Target, ATP phosphoribosyltransferase from the Terrabacteria group: MIKIAMTKGRIQNQSMTLLKKAGYDILPILSMGRALQVKTADDFEFIFGKANDVVTFLEHGIVDVGFVGKDTLEDNDFKDYYELADLKIGNCCFALAAPPAYRKKEFQARKRIASKYPKVTKKYFETQKEDVEIIKLEGSVELGPVVGLSDAIVDLVETGNTLAANGLEIIARISEVSTRLIVNKSSFKFKEKEILEMVRRLNDVK

Starting binder, a nanobody: QVQLVESGGGLVQVGGSLRLSCVVSGSKGDPILMGWYRQAPGKRREMVADITLFGNTDYAGSVKGRFTISRDNAKKTSYLQMNNVKPEDTGVYYCRLLPSSEYWGQGTQVTVSS

Structure prediction before any mutation:
Amino acid sequence: MIKIAMTKGRIQNQSMTLLKKAGYDILPILSMGRALQVKTADDFEFIFGKANDVVTFLEHGIVDVGFVGKDTLEDNDFKDYYELADLKIGNCCFALAAPPAYRKKEFQARKRIASKYPKVTKKYFETQKEDVEIIKLEGSVELGPVVGLSDAIVDLVETGNTLAANGLEIIARISEVSTRLIVNKSSFKFKEKEILEMVRRLNDVK
Amino acid sequence: QVQLVESGGGLVQVGGSLRLSCVVSGSKGDPILMGWYRQAPGKRREMVADITLFGNTDYAGSVKGRFTISRDNAKKTSYLQMNNVKPEDTGVYYCRLLPSSEYWGQGTQVTVSS
Repeated sequence: MIKIAMTKGRIQNQSMTLLKKAGYDILPILSMGRALQVKTADDFEFIFGKANDVVTFLEHGIVDVGFVGKDTLEDNDFKDYYELADLKIGNCCFALAAPPAYRKKEFQARKRIASKYPKVTKKYFETQKEDVEIIKLEGSVELGPVVGLSDAIVDLVETGNTLAANGLEIIARISEVSTRLIVNKSSFKFKEKEILEMVRRLNDVK
Repeated sequence: QVQLVESGGGLVQVGGSLRLSCVVSGSKGDPILMGWYRQAPGKRREMVADITLFGNTDYAGSVKGRFTISRDNAKKTSYLQMNNVKPEDTGVYYCRLLPSSEYWGQGTQVTVSS
């Protein structure tokens, strides 16, 4: 039995397509209705939840495997897992974005960077050896430069349409974000062959 | 054909340092998990350290804080930095790859002298 936590919504739908391609039984998942968990013919048990709850379930050993976005992993304090696959679904990227004038501006004070993702933002500017002020916003991060709160933003970008609509352009691409397969370290040691077979099959079809 | 070549073993004094390397050739992509195992005479082979393609590491309790695993994906190489070595660290050190879980190196001997 492998216990799997999967992020609800887009990740679930795209991951089920990948699991089907890999030859796994997804029919019980499609017919589960309001059930919180389901077993399949492959000796899997699935639990569905929000992204941060997937990480919590993995941390506490409730599940062996988690399907969750890299954005959640990078913003979460829990790091004591194995990341064993990039499933290459739900693709977007973290990017530094700003009005075009940002490229030409000579900054006399610390740059102000608005973001929902302060950990990602801090790490990026540390690699650039640049001291910045990070201003955390819960949403509508694109408003930061528009209203004069910040000089730039760090946010997830898929198409760039929202950036363009708000007069922003990508200054730098920071890192790729997609759905990742993560594994509880203890579970891996006891269920190594089963987990690696899943990783192999998913890698072959993604 | 996948091949693993360990190097860097040898004689080291108690409290000293040694760096082991494992070079992978013939693999179609970057190994998902690279690991080091060791076997002392008369004992079972035990995990020492491993590292995922994405940088997650794990260590045996007996080496935590003294050994550091790293990898260079461009060179397809795993490194085991062994610091403050103890007589208990003596053994043959093997490199391992996953998902090809049956691929092992031939091993490199580490001998800690007192």

The site consists of a target strand, Y82 to D86, the preceding loop residue Y81, and a helical surface presenting K185, F188, K189, E192 and L196. The binder's CDR2 lies against the strand, while CDR1 and CDR3 reach the helical surface. Residues are numbered sequentially, not by an antibody scheme.

All structures and outcomes here are computed predictions, untested by experiment. Each candidate is compared with the baseline, the best design so far.

## Candidate 1: L33Y

L33Y, in CDR1, is predicted to weaken binding greatly. The binder's leucine packs against target F188, but with tyrosine no reliable pose emerges. Aromatic rings often pair well, so this one may simply lack room.

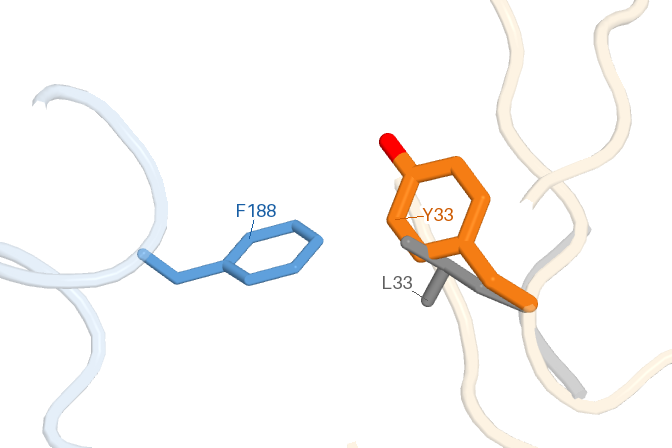
L33Y overlaid on the baseline pose near target F188, with the old side chain gray, the new one orange and target residues blue. These views use one predicted model apiece and draw its polar contacts as dashes; the text goes by what most predictions agree on, which may be fewer bonds.

## Candidate 2: F54V/N56S/E102D

F54V/N56S/E102D is predicted to weaken binding. In CDR2, F54 covers target E83, A85 and D86, and N56 hydrogen bonds to the backbone of Y81 and E83. E102, in CDR3, has no persistent contact. The new pose is uncertain; the smaller CDR2 residues may cover the strand less well.

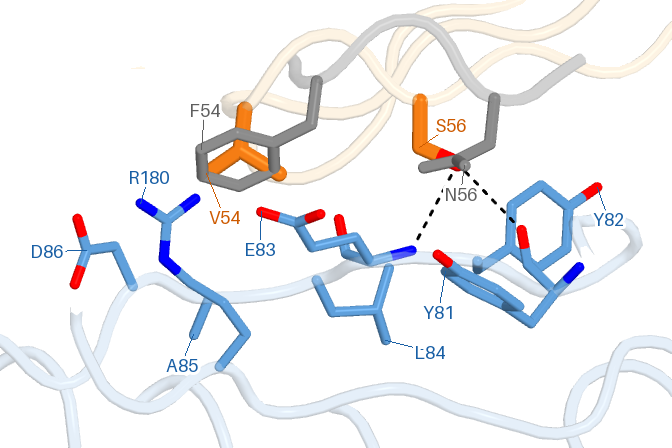
F54V/N56S beside target Y81 to D86 and R180.

## Candidate 3: R96L

With R96L in CDR3, predicted binding is much weaker. The arginine forms a salt bridge with target E192, which leucine cannot do. That loss plausibly explains why the complex has no dependable pose.

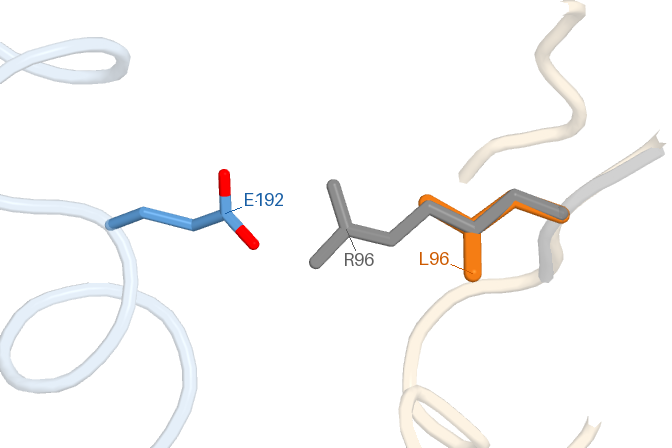
R96L overlaid on the baseline pose near target E192.

## Candidate 4: F54L/N56D

F54L/N56D is expected to weaken binding sharply, and the pose is unresolved. Leucine removes the flat ring lying on the target strand. Aspartate lacks asparagine's hydrogen bond donor and brings negative charge near target E83. Either could be responsible.

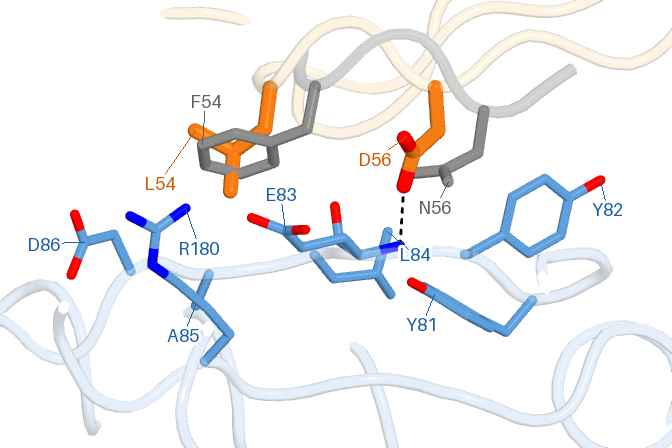
F54L/N56D beside target Y81 to D86 and R180.

## Candidate 5: L33F/F54G/N56P

For L33F/F54G/N56P, the prediction is far weaker binding, with no trustworthy pose. An aromatic ring again replaces the leucine facing target F188. Glycine removes the side chain covering the strand, while proline cannot donate hydrogen bonds and constrains CDR2. Their effects cannot be separated.

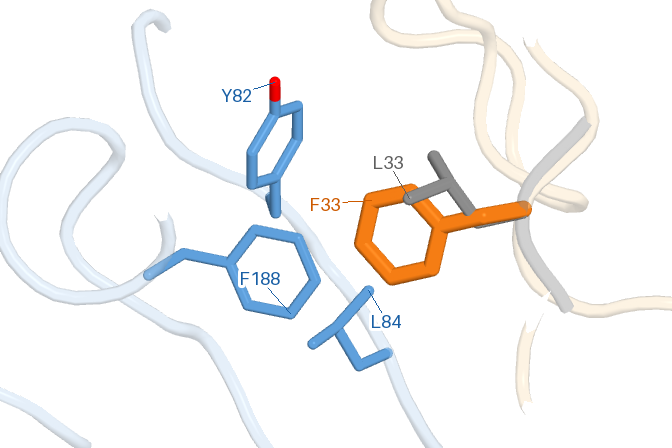
L33F overlaid on the baseline pose near target Y82, L84 and F188.

## Candidate 6: F54N/N56I

F54N/N56I is predicted to weaken binding substantially. A small polar residue replaces the packing ring, and a nonpolar one replaces the side chain beside the target backbone at Y81 and E83. Both may be mismatched, though the pose is too uncertain to tell.

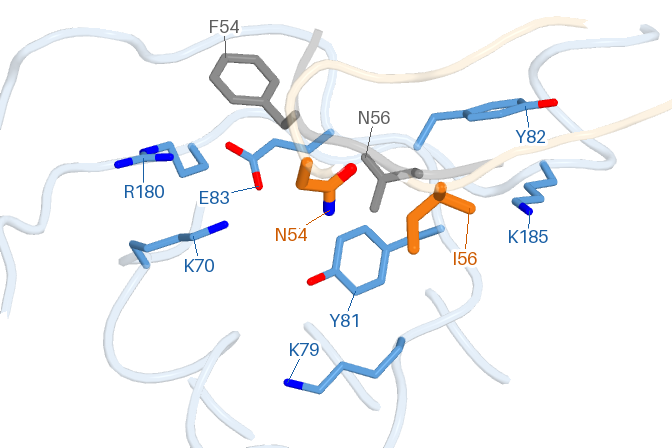
F54N/N56I with target K70, K79, Y81 to E83, R180 and K185.

## Candidate 7: N56T

N56T is predicted to strengthen binding and becomes the baseline. Threonine keeps the packing on target Y81 and Y82 and the hydrogen bond to the E83 backbone. It gives up the Y81 hydrogen bond and the packing on E83, and binder I32 loses contact with target L84.

These contacts do not explain the gain. Threonine's compact, branched shape may suit lying against a strand.

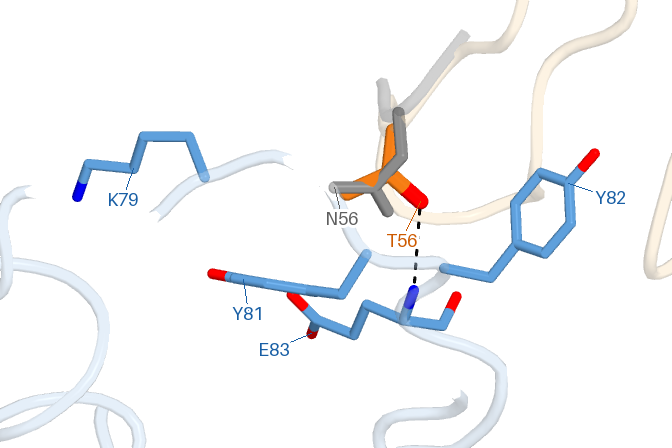
N56T beside target K79 and Y81 to E83.

## Candidate 8: D50S/F54Y

Predicted binding weakens severely with D50S/F54Y, both in CDR2. In the baseline, D50 packs against and hydrogen bonds to target Y82, and F54 spans E83 to D86. No reliable pose shows the new contacts. Tyrosine preserves the ring, whereas serine is shorter than aspartate and may not reach Y82.

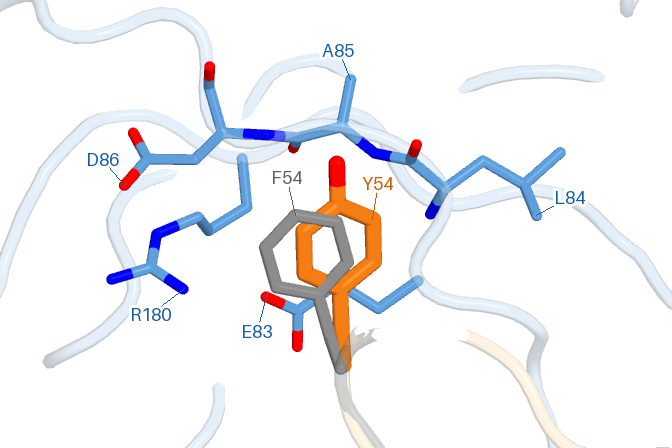
F54Y overlaid on the baseline pose near target E83 to D86 and R180.

## Candidate 9: L98N

L98N, in CDR3, is predicted to weaken binding greatly and leaves the pose undetermined. The leucine rests on target F188, E192 and L196. In this baseline, a polar amide may be a poor substitute on that largely hydrophobic patch.

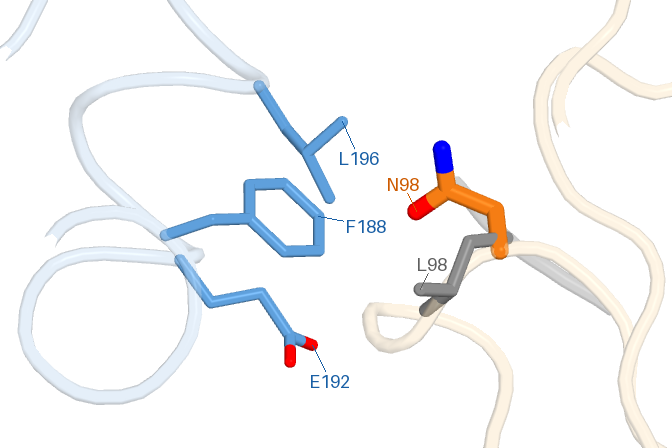
L98N overlaid on the baseline pose near target F188, E192 and L196.

## Candidate 10: R96H

R96H brings a large predicted weakening of binding, again without a settled pose. Histidine is shorter than arginine and mostly neutral, so it probably cannot maintain the salt bridge to target E192. Together with R96L, this suggests that the position needs both reach and positive charge.

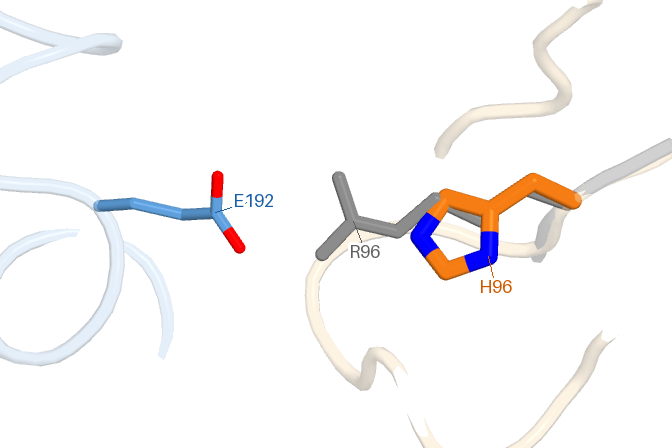
R96H overlaid on the baseline pose near target E192.

## Candidate 11: F54Y/T57W

F54Y/T57W is predicted to strengthen binding, and both mutations enter the baseline. Y54 retains the packing on target E83 to D86 and adds a hydrogen bond to the D86 backbone. W57, like threonine before it, bonds to target K185 through its own backbone.

The added hydrogen bond is a plausible contributor, but neither mutation is tested alone. Since tyrosine is tolerated here, D50S is the likelier cause of candidate 8's result.

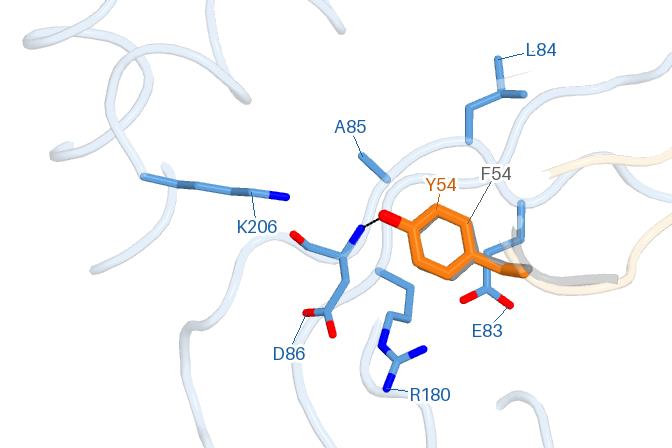
F54Y beside target E83 to D86, R180 and K206.

## Candidate 12: Y54R/R96Y/L98M

Y54R/R96Y/L98M is expected to weaken binding drastically, and no credible pose is found. The mutations remove the ring on the target strand, eliminate the charge paired with E192, and reshape the side chain on F188 and L196. Losing R96 could suffice, judging from the earlier single mutations.

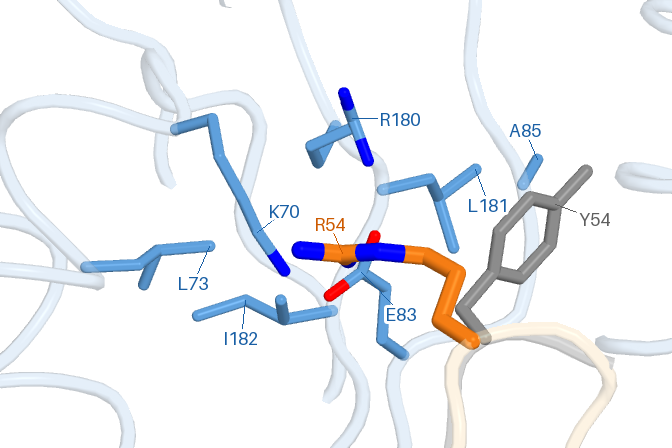
Y54R overlaid on the baseline pose near target K70, L73, E83, A85 and R180 to I182.

## Candidate 13: L33I/L98N/P99S

With L33I/L98N/P99S, predicted binding strengthens, and all three mutations are carried forward. I33 still packs on target F188. N98 keeps contact with L196 but loses F188, while S99, like the proline, only grazes L196. Binder S100 gains contact with target R200.

L98N alone greatly weakened predicted binding in an earlier baseline, so its effect appears to depend on context. Removing proline may let CDR3 settle differently, but no single mutation can be credited.

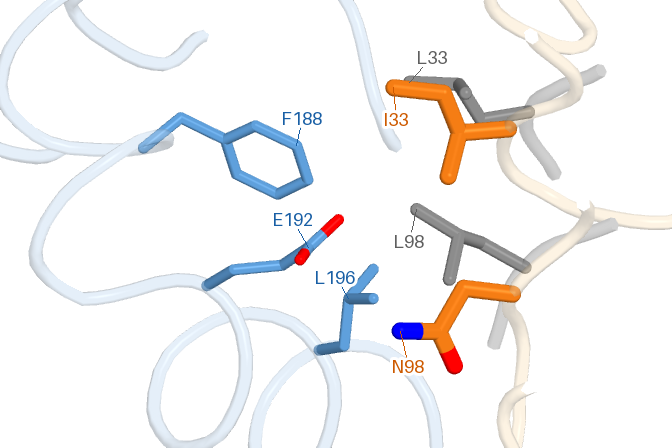
L33I/L98N beside target F188, E192 and L196.

## Candidate 14: Y54W

Y54W is predicted to weaken binding considerably. Tryptophan still packs on target E83 to D86, but the hydrogen bond to the D86 backbone disappears. Phenylalanine also lacks that bond and served in earlier baselines, so the larger ring may fit less well too.

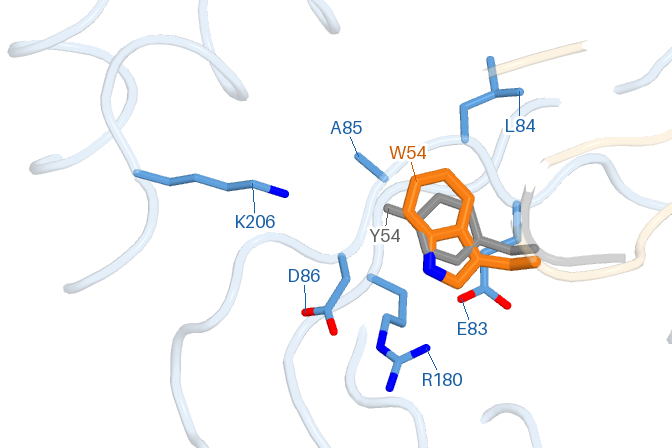
Y54W beside target E83 to D86, R180 and K206.

## Candidate 15: I32F/T52N/W57M

The prediction for I32F/T52N/W57M is much weaker binding, with no dependable pose. In this baseline, CDR1's I32 packs among target L84, L196 and V199, where phenylalanine may be too bulky. CDR2's T52 packs on Y82 and L84 and bonds to the E83 backbone, an arrangement asparagine may disturb. W57 contacts K185 through its backbone, which methionine could also do.

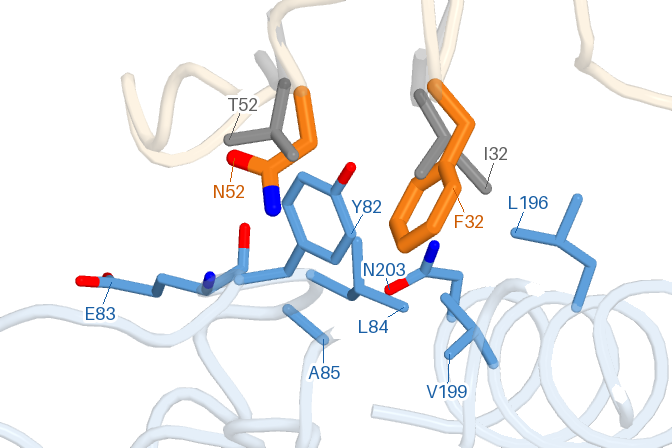
I32F/T52N overlaid on the baseline pose near target Y82 to A85, L196, V199 and N203.

## The resulting design

The best design is candidate 13, carrying L33I/F54Y/N56T/T57W/L98N/P99S. Its modelled interface is confident, and it is predicted to bind much more strongly than the starting nanobody.

Final sequence: QVQLVESGGGLVQVGGSLRLSCVVSGSKGDPIIMGWYRQAPGKRREMVADITLYGTWDYAGSVKGRFTISRDNAKKTSYLQMNNVKPEDTGVYYCRLNSSSEYWGQGTQVTVSS

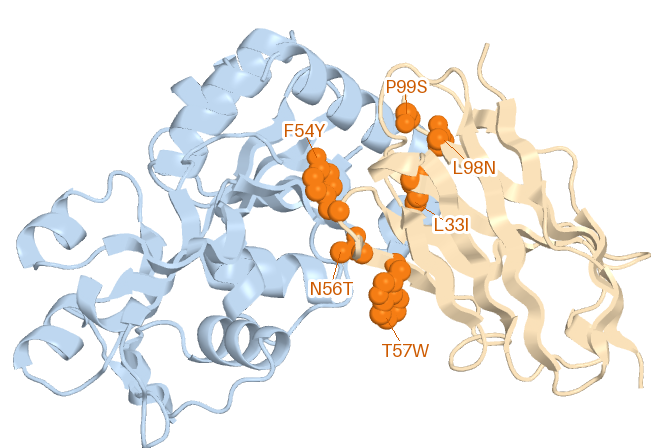
The final complex, with the target pale blue, the binder pale orange and side chains that differ from the start as orange spheres.

## What this target wants

Along the target strand, the predictions favor a CDR2 that combines packing with hydrogen bonds. Binder D50 bonds to Y82, threonines at 52 and 56 bond to the E83 backbone, and tyrosine at 54 covers E83 to D86 while bonding to the D86 backbone.

On the helical surface, they favor complementary charges, with binder R96 against E192 and D58 against K185 and K189. Branched aliphatic residues at binder 32 and 33 suit the hydrophobic patch of L84, F188, L196 and V199. Asparagine at 98 is favored only alongside the other mutations in the final design.

The predictions argue against replacing R96, placing an aromatic ring at 33, or putting tryptophan at 54. Nonaromatic residues at 54, serine at 50 and phenylalanine at 32 also look unfavorable, though each is seen only in combination with other mutations.